Mutating a nanobody against a bacterial acylphosphatase

The target is an acylphosphatase from a Gammaproteobacteria bacterium: MTDAKKTARFIIHGRVQGVFFRDTARQVARRLNIKGSAINLLDGTVEIVAEGTPEAVKKFQSWLMIGPDMATVEKVEVVGIEYHLEFKDFKIG

The starting binder is a 114-residue nanobody: QVQLVETGGGLVQPGGSLRLSCTASGFTFNIIFMTWYRQAPGKQRELVAVIKTDDGRTNYTDSVRGRFTISRDNTKNMVYLQMNSLKPEDTAVYYCNVDISDSWGQGTQVTVSS

Modelled complex:
């Protein structure tokens, strides 16, 4: 029996830094058994890498489209899926 | 245990409109998001629109932004998708879901064709 895994990368645009986006994303990711990262980028966006089942990644994307209460998410850009070293946890940076 | 019922699909010409409805039931705690997805033949199910149930914030995938509007009946667990300016590429089975459900309804077919 084979577990299906998917890795997706998102760039989150809007008022998304300094609003607990990364910490809240980690909490949601852990509930969904999503591994990966949430990183503030210098251009004011947040980069999200999410590895999990296709269904979990879809639910995570739904959350990313809105974000935490203090955030205003204008756009979630879906960028290519890359094959990287397997993640052990969901980290923030 | 969560039940999802989608209605309102149909056959429509390009440029036409449809309004989809979704009822979610079978849960005992607050849902936070209600989301429309769609699945075209031979493709994976994709996110279309999301609404946060308590404050009404919405967002859309780029392919439907400006054409589709998600809304919610604030007295019920019902969500709607108003689809305007429909294109053949919008042809798909449309599904709703909520943040707490791992199951899916039967969906409702939307066909945009001459």
């Amino acid at each position: 029996m084979t577990d299906a895994k998917k890795t997706a990368r998102f760039i989150i645009h809007g008022r998304v830094q300094g609003v607990f986006f990364r910490d809240t994303a980690r909490q949601v990711a852990r509930r969904l058994n999503i591994k990966g990262s949430a990183i503030n980028l210098l251009d004011g966006t947040v980069e999200i890498v999410a590895e999990g089942t296709p269904e979990a990644v879809k639910k995570f994307q739904s959350w990313l489209m809105i974000g935490p209460d203090m955030a205003t998410v204008e756009k979630v850009e879906v960028v290519g899926i890359e094959y990287h070293l397997e993640f052990k946890d969901f980290k923030i940076g | 245990q969560v039940q999802l019922v989608e209605t309102g699909g149909g056959l429509v010409q390009p440029g036409g409109s449809l309004r989809l409805s979704c009822t979610a039931s079978g849960f005992t705690f607050n849902i936070i998001f209600m989301t429309w997805y769609r699945q075209a033949p031979g493709k994976q199910r994709e996110l279309v629109a999301v609404i946060k149930t308590d404050d009404g914030r919405t967002n859309y995938t780029d392919s439907v932004r400006g054409r589709f509007t998600i809304s919610r009946d604030n007295t019920k667990n019902m969500v709607y998708l108003q689809m305007n300016s429909l294109k053949p590429e919008d042809t798909a089975v449309y599904y709703c879901n909520v943040d707490i459900s791992d199951s899916w309804g039967q969906g409702t077919q939307v066909t945009v064709s001459s």

The site is mostly helical. Target Val28, Leu32, Trp63, Met65 and Ile66 offer nonpolar surface, alongside Ser62 and the charged Arg31, Glu55, Lys58 and Lys59. A target loop, Gly67 to Ala71, leads to a strand carrying Val73. The nanobody meets the site with all three CDR loops and several framework residues. Numbering is sequential along each chain and follows no antibody scheme.

All the structures and binding outcomes here are computed, and none has been measured. Each trial is compared with the parent sequence, meaning the best design up to that point.

Trial 1 is Asn59Asp + Asp99Ser. In CDR2, Asn59 hydrogen bonds to the backbone of target Met65 and Val73, while Asp99 in CDR3 only grazes target Lys59. Predicted binding is much weaker, and the nanobody cannot be placed with confidence. A plausible cause is that aspartate lacks the amide NH2 that lets asparagine donate to backbone carbonyls, though Asp99Ser may contribute.

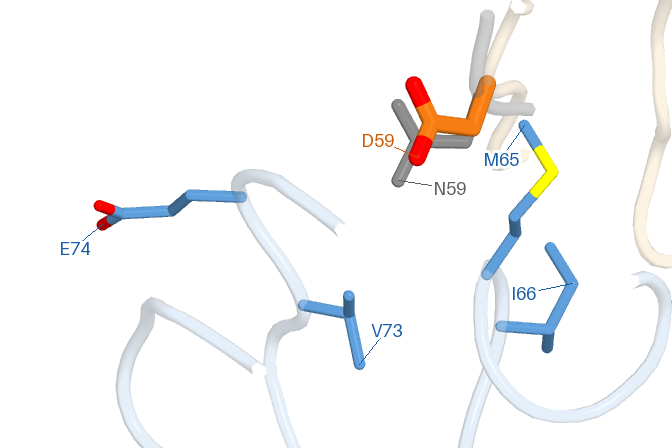
Asn59Asp beside target Met65, Ile66, Val73 and Glu74, with the old side chain gray, the new one orange and target residues blue. Throughout, dashed lines are the polar contacts of just the one model drawn; the text follows the consensus of the predictions, so the two can differ.

Trial 2 makes two CDR1 mutations, Asn30Ser + Phe33Leu. Asn30 has no consistent target contact, and Phe33 rests against target Trp63 and Ile66. The result is a predicted gain, so this becomes the parent sequence. Leu33 keeps both partners, Ser30 still has none, and binder Arg57 adds a hydrogen bond to the backbone of target Ile66. These contacts do not reveal which mutation helps.

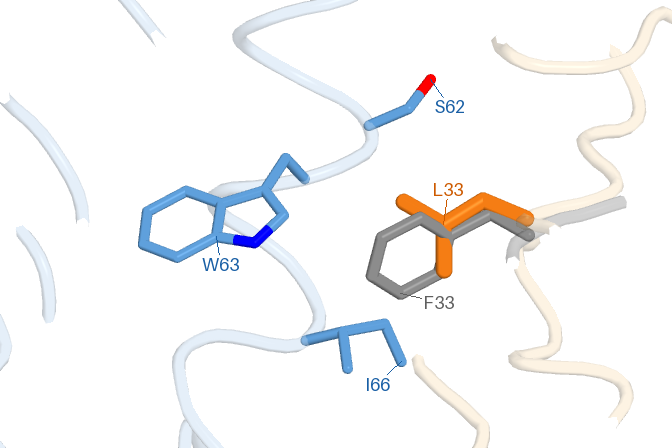
Phe33Leu with target Ser62, Trp63 and Ile66.

Trial 3 is Ile51Gly + Asp102Ser. Ile51 in CDR2 does not engage the target, whereas Asp102 in CDR3 forms a salt bridge with target Lys59. The calculation strongly disfavors the pair. Ser102 only brushes target Glu55 and Lys59, and binder Thr35 loses its hydrogen bond to target Ser62. Losing the charge pair may be costly, and glycine at 51 may remove internal support for CDR2.

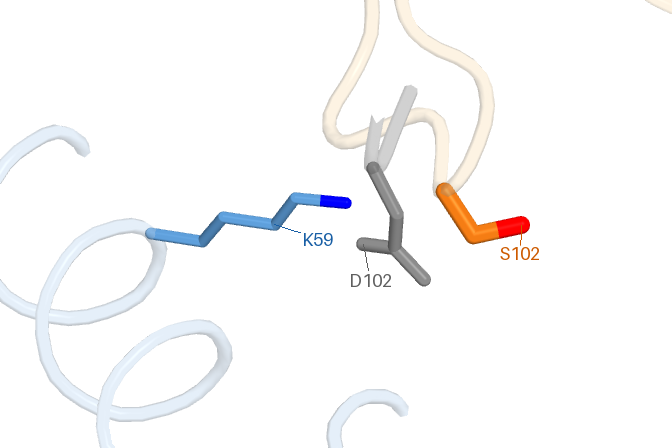
Asp102Ser with target Lys59.

Trial 4, Ile32Gly + Leu33Phe, alters a CDR1 residue with no lasting target contact and the leucine lying against target Trp63 and Ile66. Predicted binding is improved, and both mutations are carried forward. Phe33 now contacts target Ser62 and Trp63, binder Ser30 hydrogen bonds to target Arg31, and binder Arg45 gains a backbone hydrogen bond with target Lys58. Glycine may let CDR1 settle differently, but its effect cannot be separated from that of the restored ring.

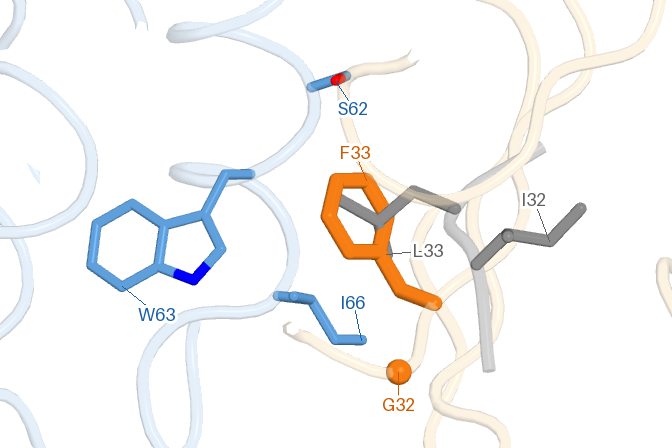
Leu33Phe and Ile32Gly with target Ser62, Trp63 and Ile66.

Trial 5 is Ser30Ala + Phe33Ala, replacing the hydroxyl that bonds to target Arg31 and the ring against target Ser62 and Trp63. A large predicted loss follows. Neither alanine holds a target contact, and binder Ile100 comes away from target Leu32. The likely explanation is that methyl groups can supply neither the hydrogen bond nor the broad nonpolar surface.

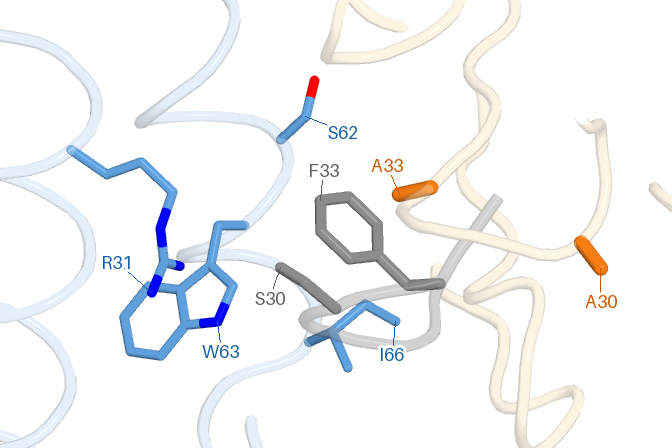
Phe33Ala and Ser30Ala with target Arg31, Ser62, Trp63 and Ile66.

Trial 6 is Ile31Leu + Lys52Ala. Ile31 in CDR1 touches target Trp63, while Lys52 in CDR2 lies along target Ile66 and forms a salt bridge with target Asp69. Predicted binding is stronger, making this the new parent sequence. Leu31 reaches target Val28 and Arg31 instead. Ala52 gives up the salt bridge but still touches target Ile66, now joined by binder Arg57. Leucine's shape may suit that helix better, and an exposed salt bridge may be worth less than the room alanine frees.

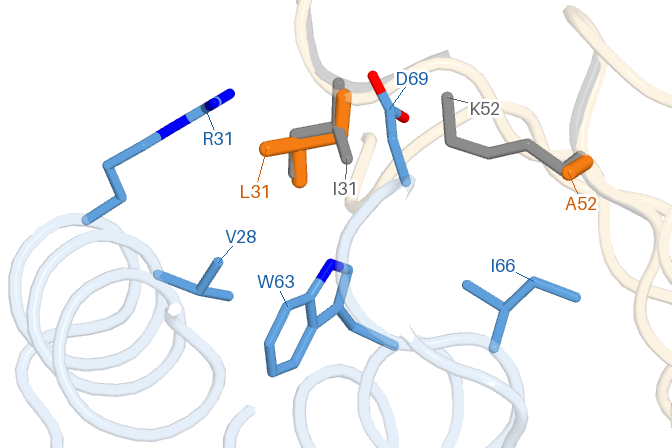
Ile31Leu and Lys52Ala with target Val28, Arg31, Trp63, Ile66 and Asp69.

Trial 7 combines Phe33Met + Asn59Ile. In the parent sequence, Phe33 covers target Ser62, Trp63 and Ile66, and Asn59 bonds to the backbone of target Met65 and Val73. Predicted binding is sharply reduced, with no reliable model of the complex. Isoleucine has no side-chain group for those hydrogen bonds, which fits trial 1, although replacing a flat ring with flexible methionine could also hurt.

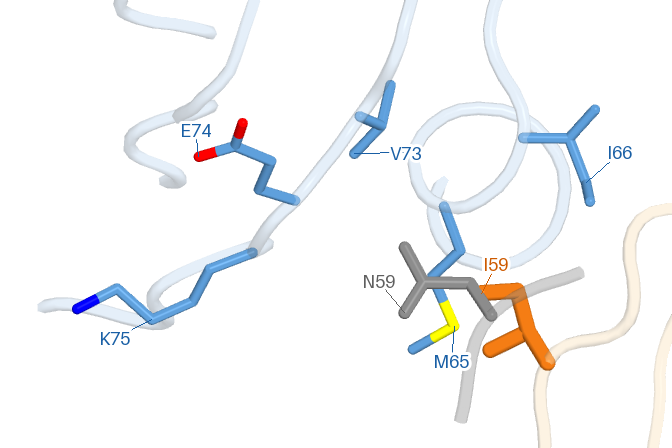
Asn59Ile with target Met65, Ile66, Val73, Glu74 and Lys75.

Trial 8, Ser30Asn + Ala52Lys, restores two starting residues where serine bonds to target Arg31 and alanine touches target Ile66. This gives a large predicted loss. Asn30 keeps the hydrogen bond and Lys52 recovers its salt bridge with target Asp69, but binder Phe33 loses target Ile66. That contact also disappears in other variants carrying Asn30, so lysine may not be responsible. An added salt bridge evidently does not guarantee a better prediction.

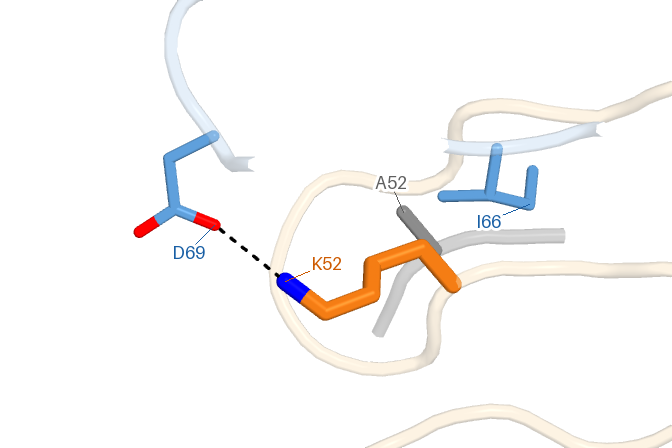
Ala52Lys with target Ile66 and Asp69.

Trial 9 is Ala52Trp + Asp102Trp, at the contact with target Ile66 and the salt bridge with target Lys59. The pair is heavily disfavored by the calculation, and no dependable binding arrangement emerges. Crowding by one or both indole rings is a reasonable guess, but there are no contacts to check it against.

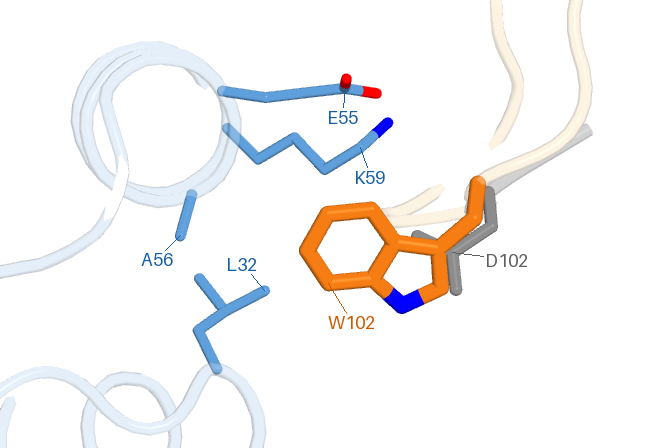
Asp102Trp with target Leu32, Glu55, Ala56 and Lys59.

Trial 10 is Phe33Tyr + Asp54Gly. Phe33 sits on target Ser62, Trp63 and Ile66, and Asp54 in CDR2 lies near the similarly charged target Asp69. Predicted binding is weaker. Tyr33 hydrogen bonds to the backbone of target Lys59 but leaves Ile66. Binder Arg57 gains a salt bridge with target Asp69, yet binder Asp55 now approaches that same acid. The repulsion may simply have moved, while the ring gives up useful nonpolar contact.

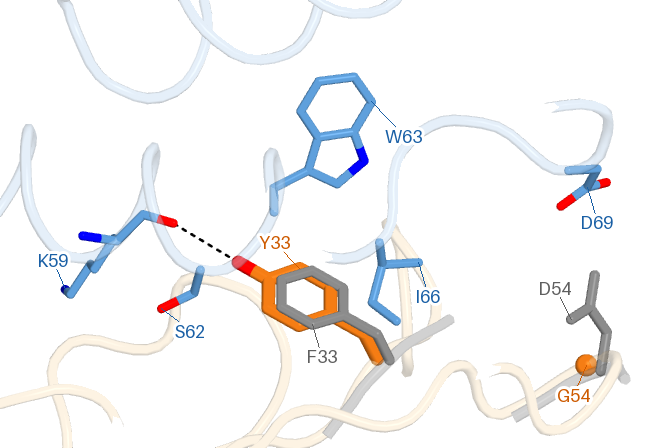
Phe33Tyr and Asp54Gly with target Lys59, Ser62, Trp63, Ile66 and Asp69.

Trial 11 is Thr58Tyr + Asp102Phe. Thr58 in CDR2 skims target Ile66, and Asp102 pairs with target Lys59. Predicted binding is essentially unchanged, so the parent sequence stays. Tyr58 remains marginal, while Phe102 lies against target Leu32, Glu55, Ala56 and Lys59. That lysine also gains a hydrogen bond with binder Asn97 and contact with binder Trp104. Together these may compensate for the salt bridge, in a way that serine in trial 3 apparently cannot.

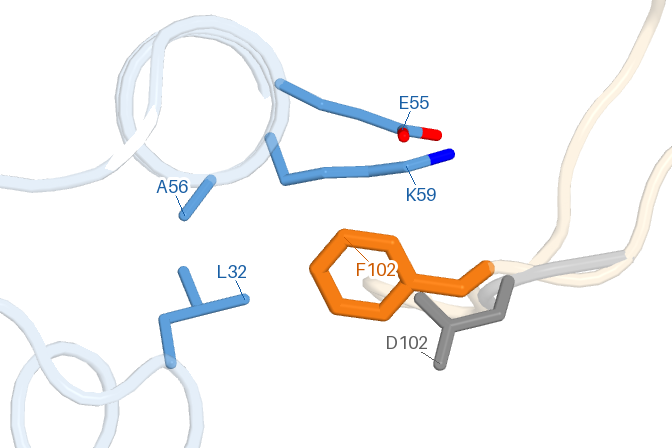
Asp102Phe with target Leu32, Glu55, Ala56 and Lys59.

Trial 12 is Ser30Asn + Ile100Asp. Ser30 bonds to target Arg31, and Ile100 in CDR3 nestles among target Arg31, Leu32 and Lys59. The predicted loss is large. Asn30 still bonds to the arginine, and Asp100 forms a salt bridge with it and a backbone hydrogen bond with target Lys59. However, the isoleucine's packing is gone, and binder Phe33 loses target Ile66. Stripping water from a carboxylate here may cost more than the new bonds repay.

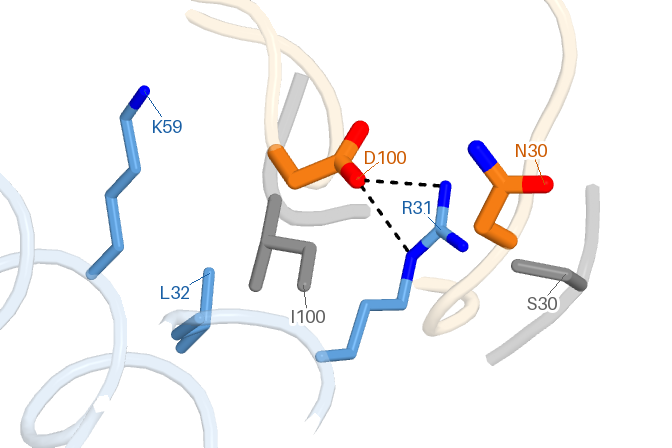
Ile100Asp and Ser30Asn with target Arg31, Leu32 and Lys59.

Trial 13, Ser30Asn + Ile100Phe, changes the same two residues beside target Arg31, Leu32 and Lys59. Predicted binding is greatly reduced. Phe100 contacts target Val28, Leu32, Lys59 and Trp63, but Asn30 scarcely reaches target Arg31. Binder Leu31, Phe33 and Tyr37 lose their respective interactions with target Val28, Ile66 and Ser62. The bigger ring seems to make its contacts at the expense of its neighbors, though Asn30 may share the blame.

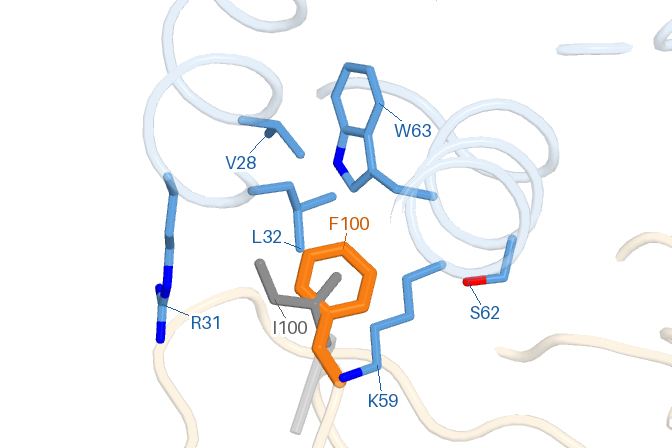
Ile100Phe with target Val28, Arg31, Leu32, Lys59, Ser62 and Trp63.

Trial 14 is Ser30Thr + Ile100Pro, again at the hydrogen bond to target Arg31 and the adjoining nonpolar contact. The calculation strongly disfavors it. Thr30 makes a backbone hydrogen bond with that arginine, and Pro100 retains only target Lys59. Binder Phe33, Leu47 and Val50 each lose a contact too. Proline probably fills the space poorly and may reshape CDR3.

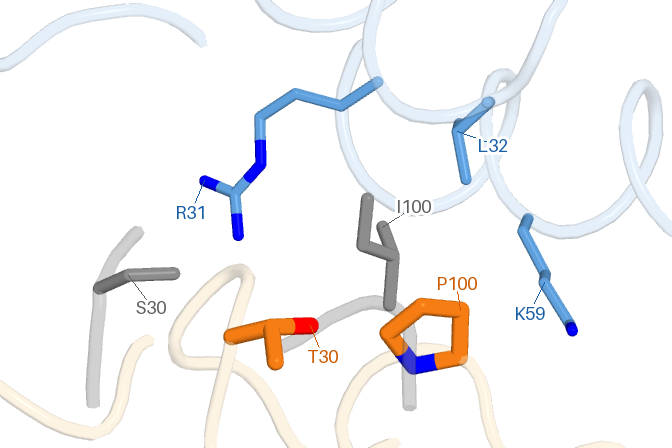
Ile100Pro and Ser30Thr with target Arg31, Leu32 and Lys59.

Trial 15 makes two CDR2 mutations, Ala52Ile + Asn59Phe. Ala52 touches target Ile66, and Asn59 bonds to the backbone of target Met65 and Val73. Predicted binding is far weaker, and the nanobody's placement is uncertain. As in trials 1 and 7, the missing amide is a likely cause, here with extra bulk at both positions.

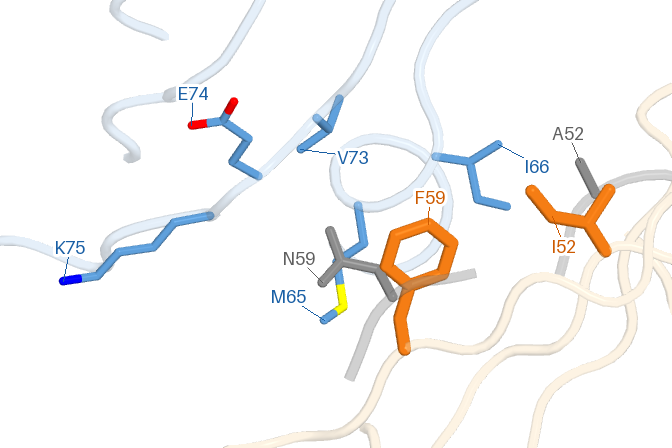
Asn59Phe and Ala52Ile with target Met65, Ile66, Val73, Glu74 and Lys75.

Trial 16 is Ser30Gly + Ser101Arg. Ser30 bonds to target Arg31, while Ser101 in CDR3 uses its backbone to bond to target Lys59. The outcome is a predicted loss. Arg101 preserves that backbone bond and adds nothing, whereas Gly30 and binder Leu31 both lose target Arg31. This suggests the cost lies mainly in CDR1.

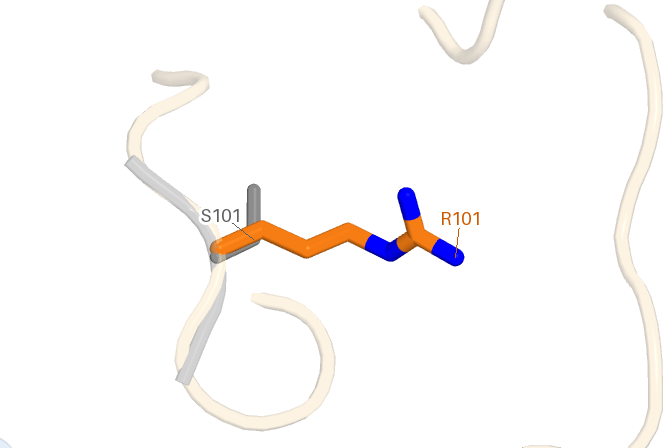
Ser101Arg, with no target residue near enough to be drawn.

Trial 17 is Leu31Gln + Arg57His. Leu31 leans on target Val28 and Arg31, and Arg57 in CDR2 hydrogen bonds to the backbone of target Ile66, Pro68 and Ala71. Predicted binding is much reduced. Gln31 keeps target Val28 and bonds to target Trp63, but His57 makes only glancing contacts. Histidine presumably lacks the reach and the spread of donors with which arginine holds this loop.

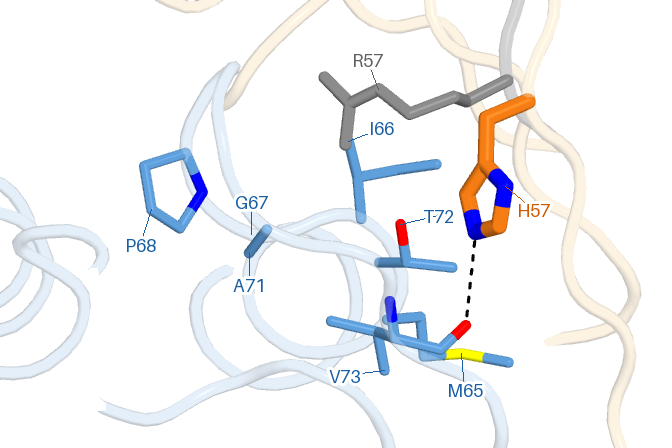
Arg57His with target Met65, Ile66, Gly67, Pro68, Ala71, Thr72 and Val73.

Trial 18 is Ser30Thr + Phe33Leu, at the bond to target Arg31 and the contact with target Ser62, Trp63 and Ile66. It brings a large predicted loss. Thr30 makes a backbone hydrogen bond with the arginine, and Leu33 keeps target Trp63 and Ile66, but binder Leu31, Val50 and Ala52 each lose a contact. Since Leu33 is part of a predicted gain in trial 2, either threonine is the problem or leucine suits the altered surroundings less well.

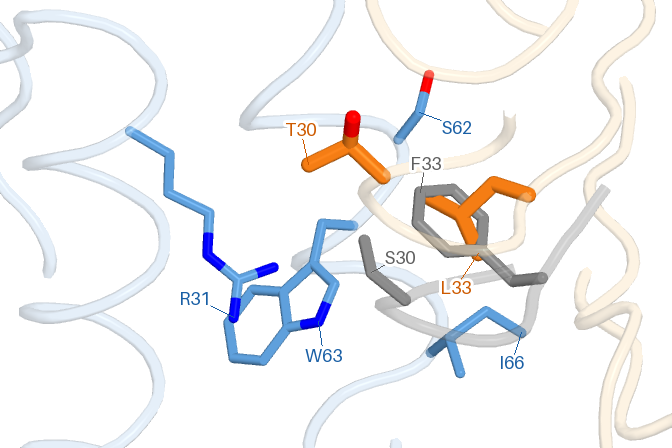
Phe33Leu and Ser30Thr with target Arg31, Ser62, Trp63 and Ile66.

The best design overall comes from trial 6: QVQLVETGGGLVQPGGSLRLSCTASGFTFSLGFMTWYRQAPGKQRELVAVIATDDGRTNYTDSVRGRFTISRDNTKNMVYLQMNSLKPEDTAVYYCNVDISDSWGQGTQVTVSS

It differs from the start by Asn30Ser + Ile31Leu + Ile32Gly + Lys52Ala. Its predicted binding is much stronger than that of the starting nanobody, and its interface is modelled with confidence.

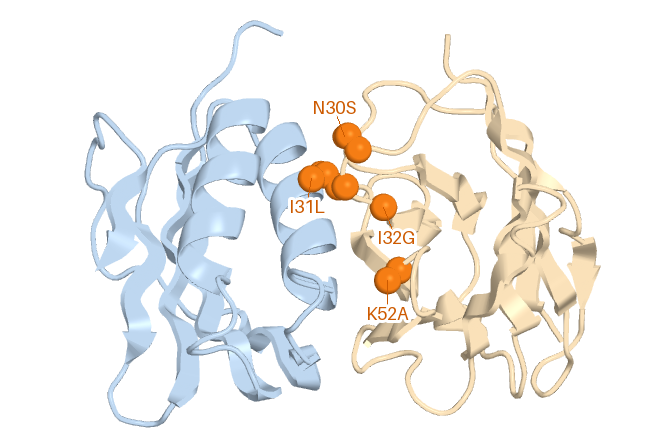
The final complex, with the target pale blue, the binder pale orange and side chains that differ from the start as orange spheres.

So what does this target want? Every trial changes two residues, so preferences at single positions are inferences. The predictions favor nonpolar side chains fitted to the helices: binder Leu31 against target Val28 and Arg31, binder Phe33 over target Ser62, Trp63 and Ile66, and binder Ile100 beside target Leu32. Around these they favor small binder residues, namely Gly32, Ala52 and a Ser30 that bonds to target Arg31.

Along the target's loop and strand, the predictions favor hydrogen bond donors to the backbone, supplied by binder Arg57 and Asn59. Target Lys59 takes a backbone bond from binder Ser101 and, at binder position 102, either an aspartate's charge or a phenylalanine's surface. Binder Tyr37, Leu47, Val50 and Trp104 complete the interface, though no trial tests them.

The predictions disfavor designs that replace binder Ser30, Arg57, Asn59 or Ile100, enlarge Ala52, or cut Phe33 down to alanine. They also argue against trading well-fitted nonpolar contact for an extra salt bridge.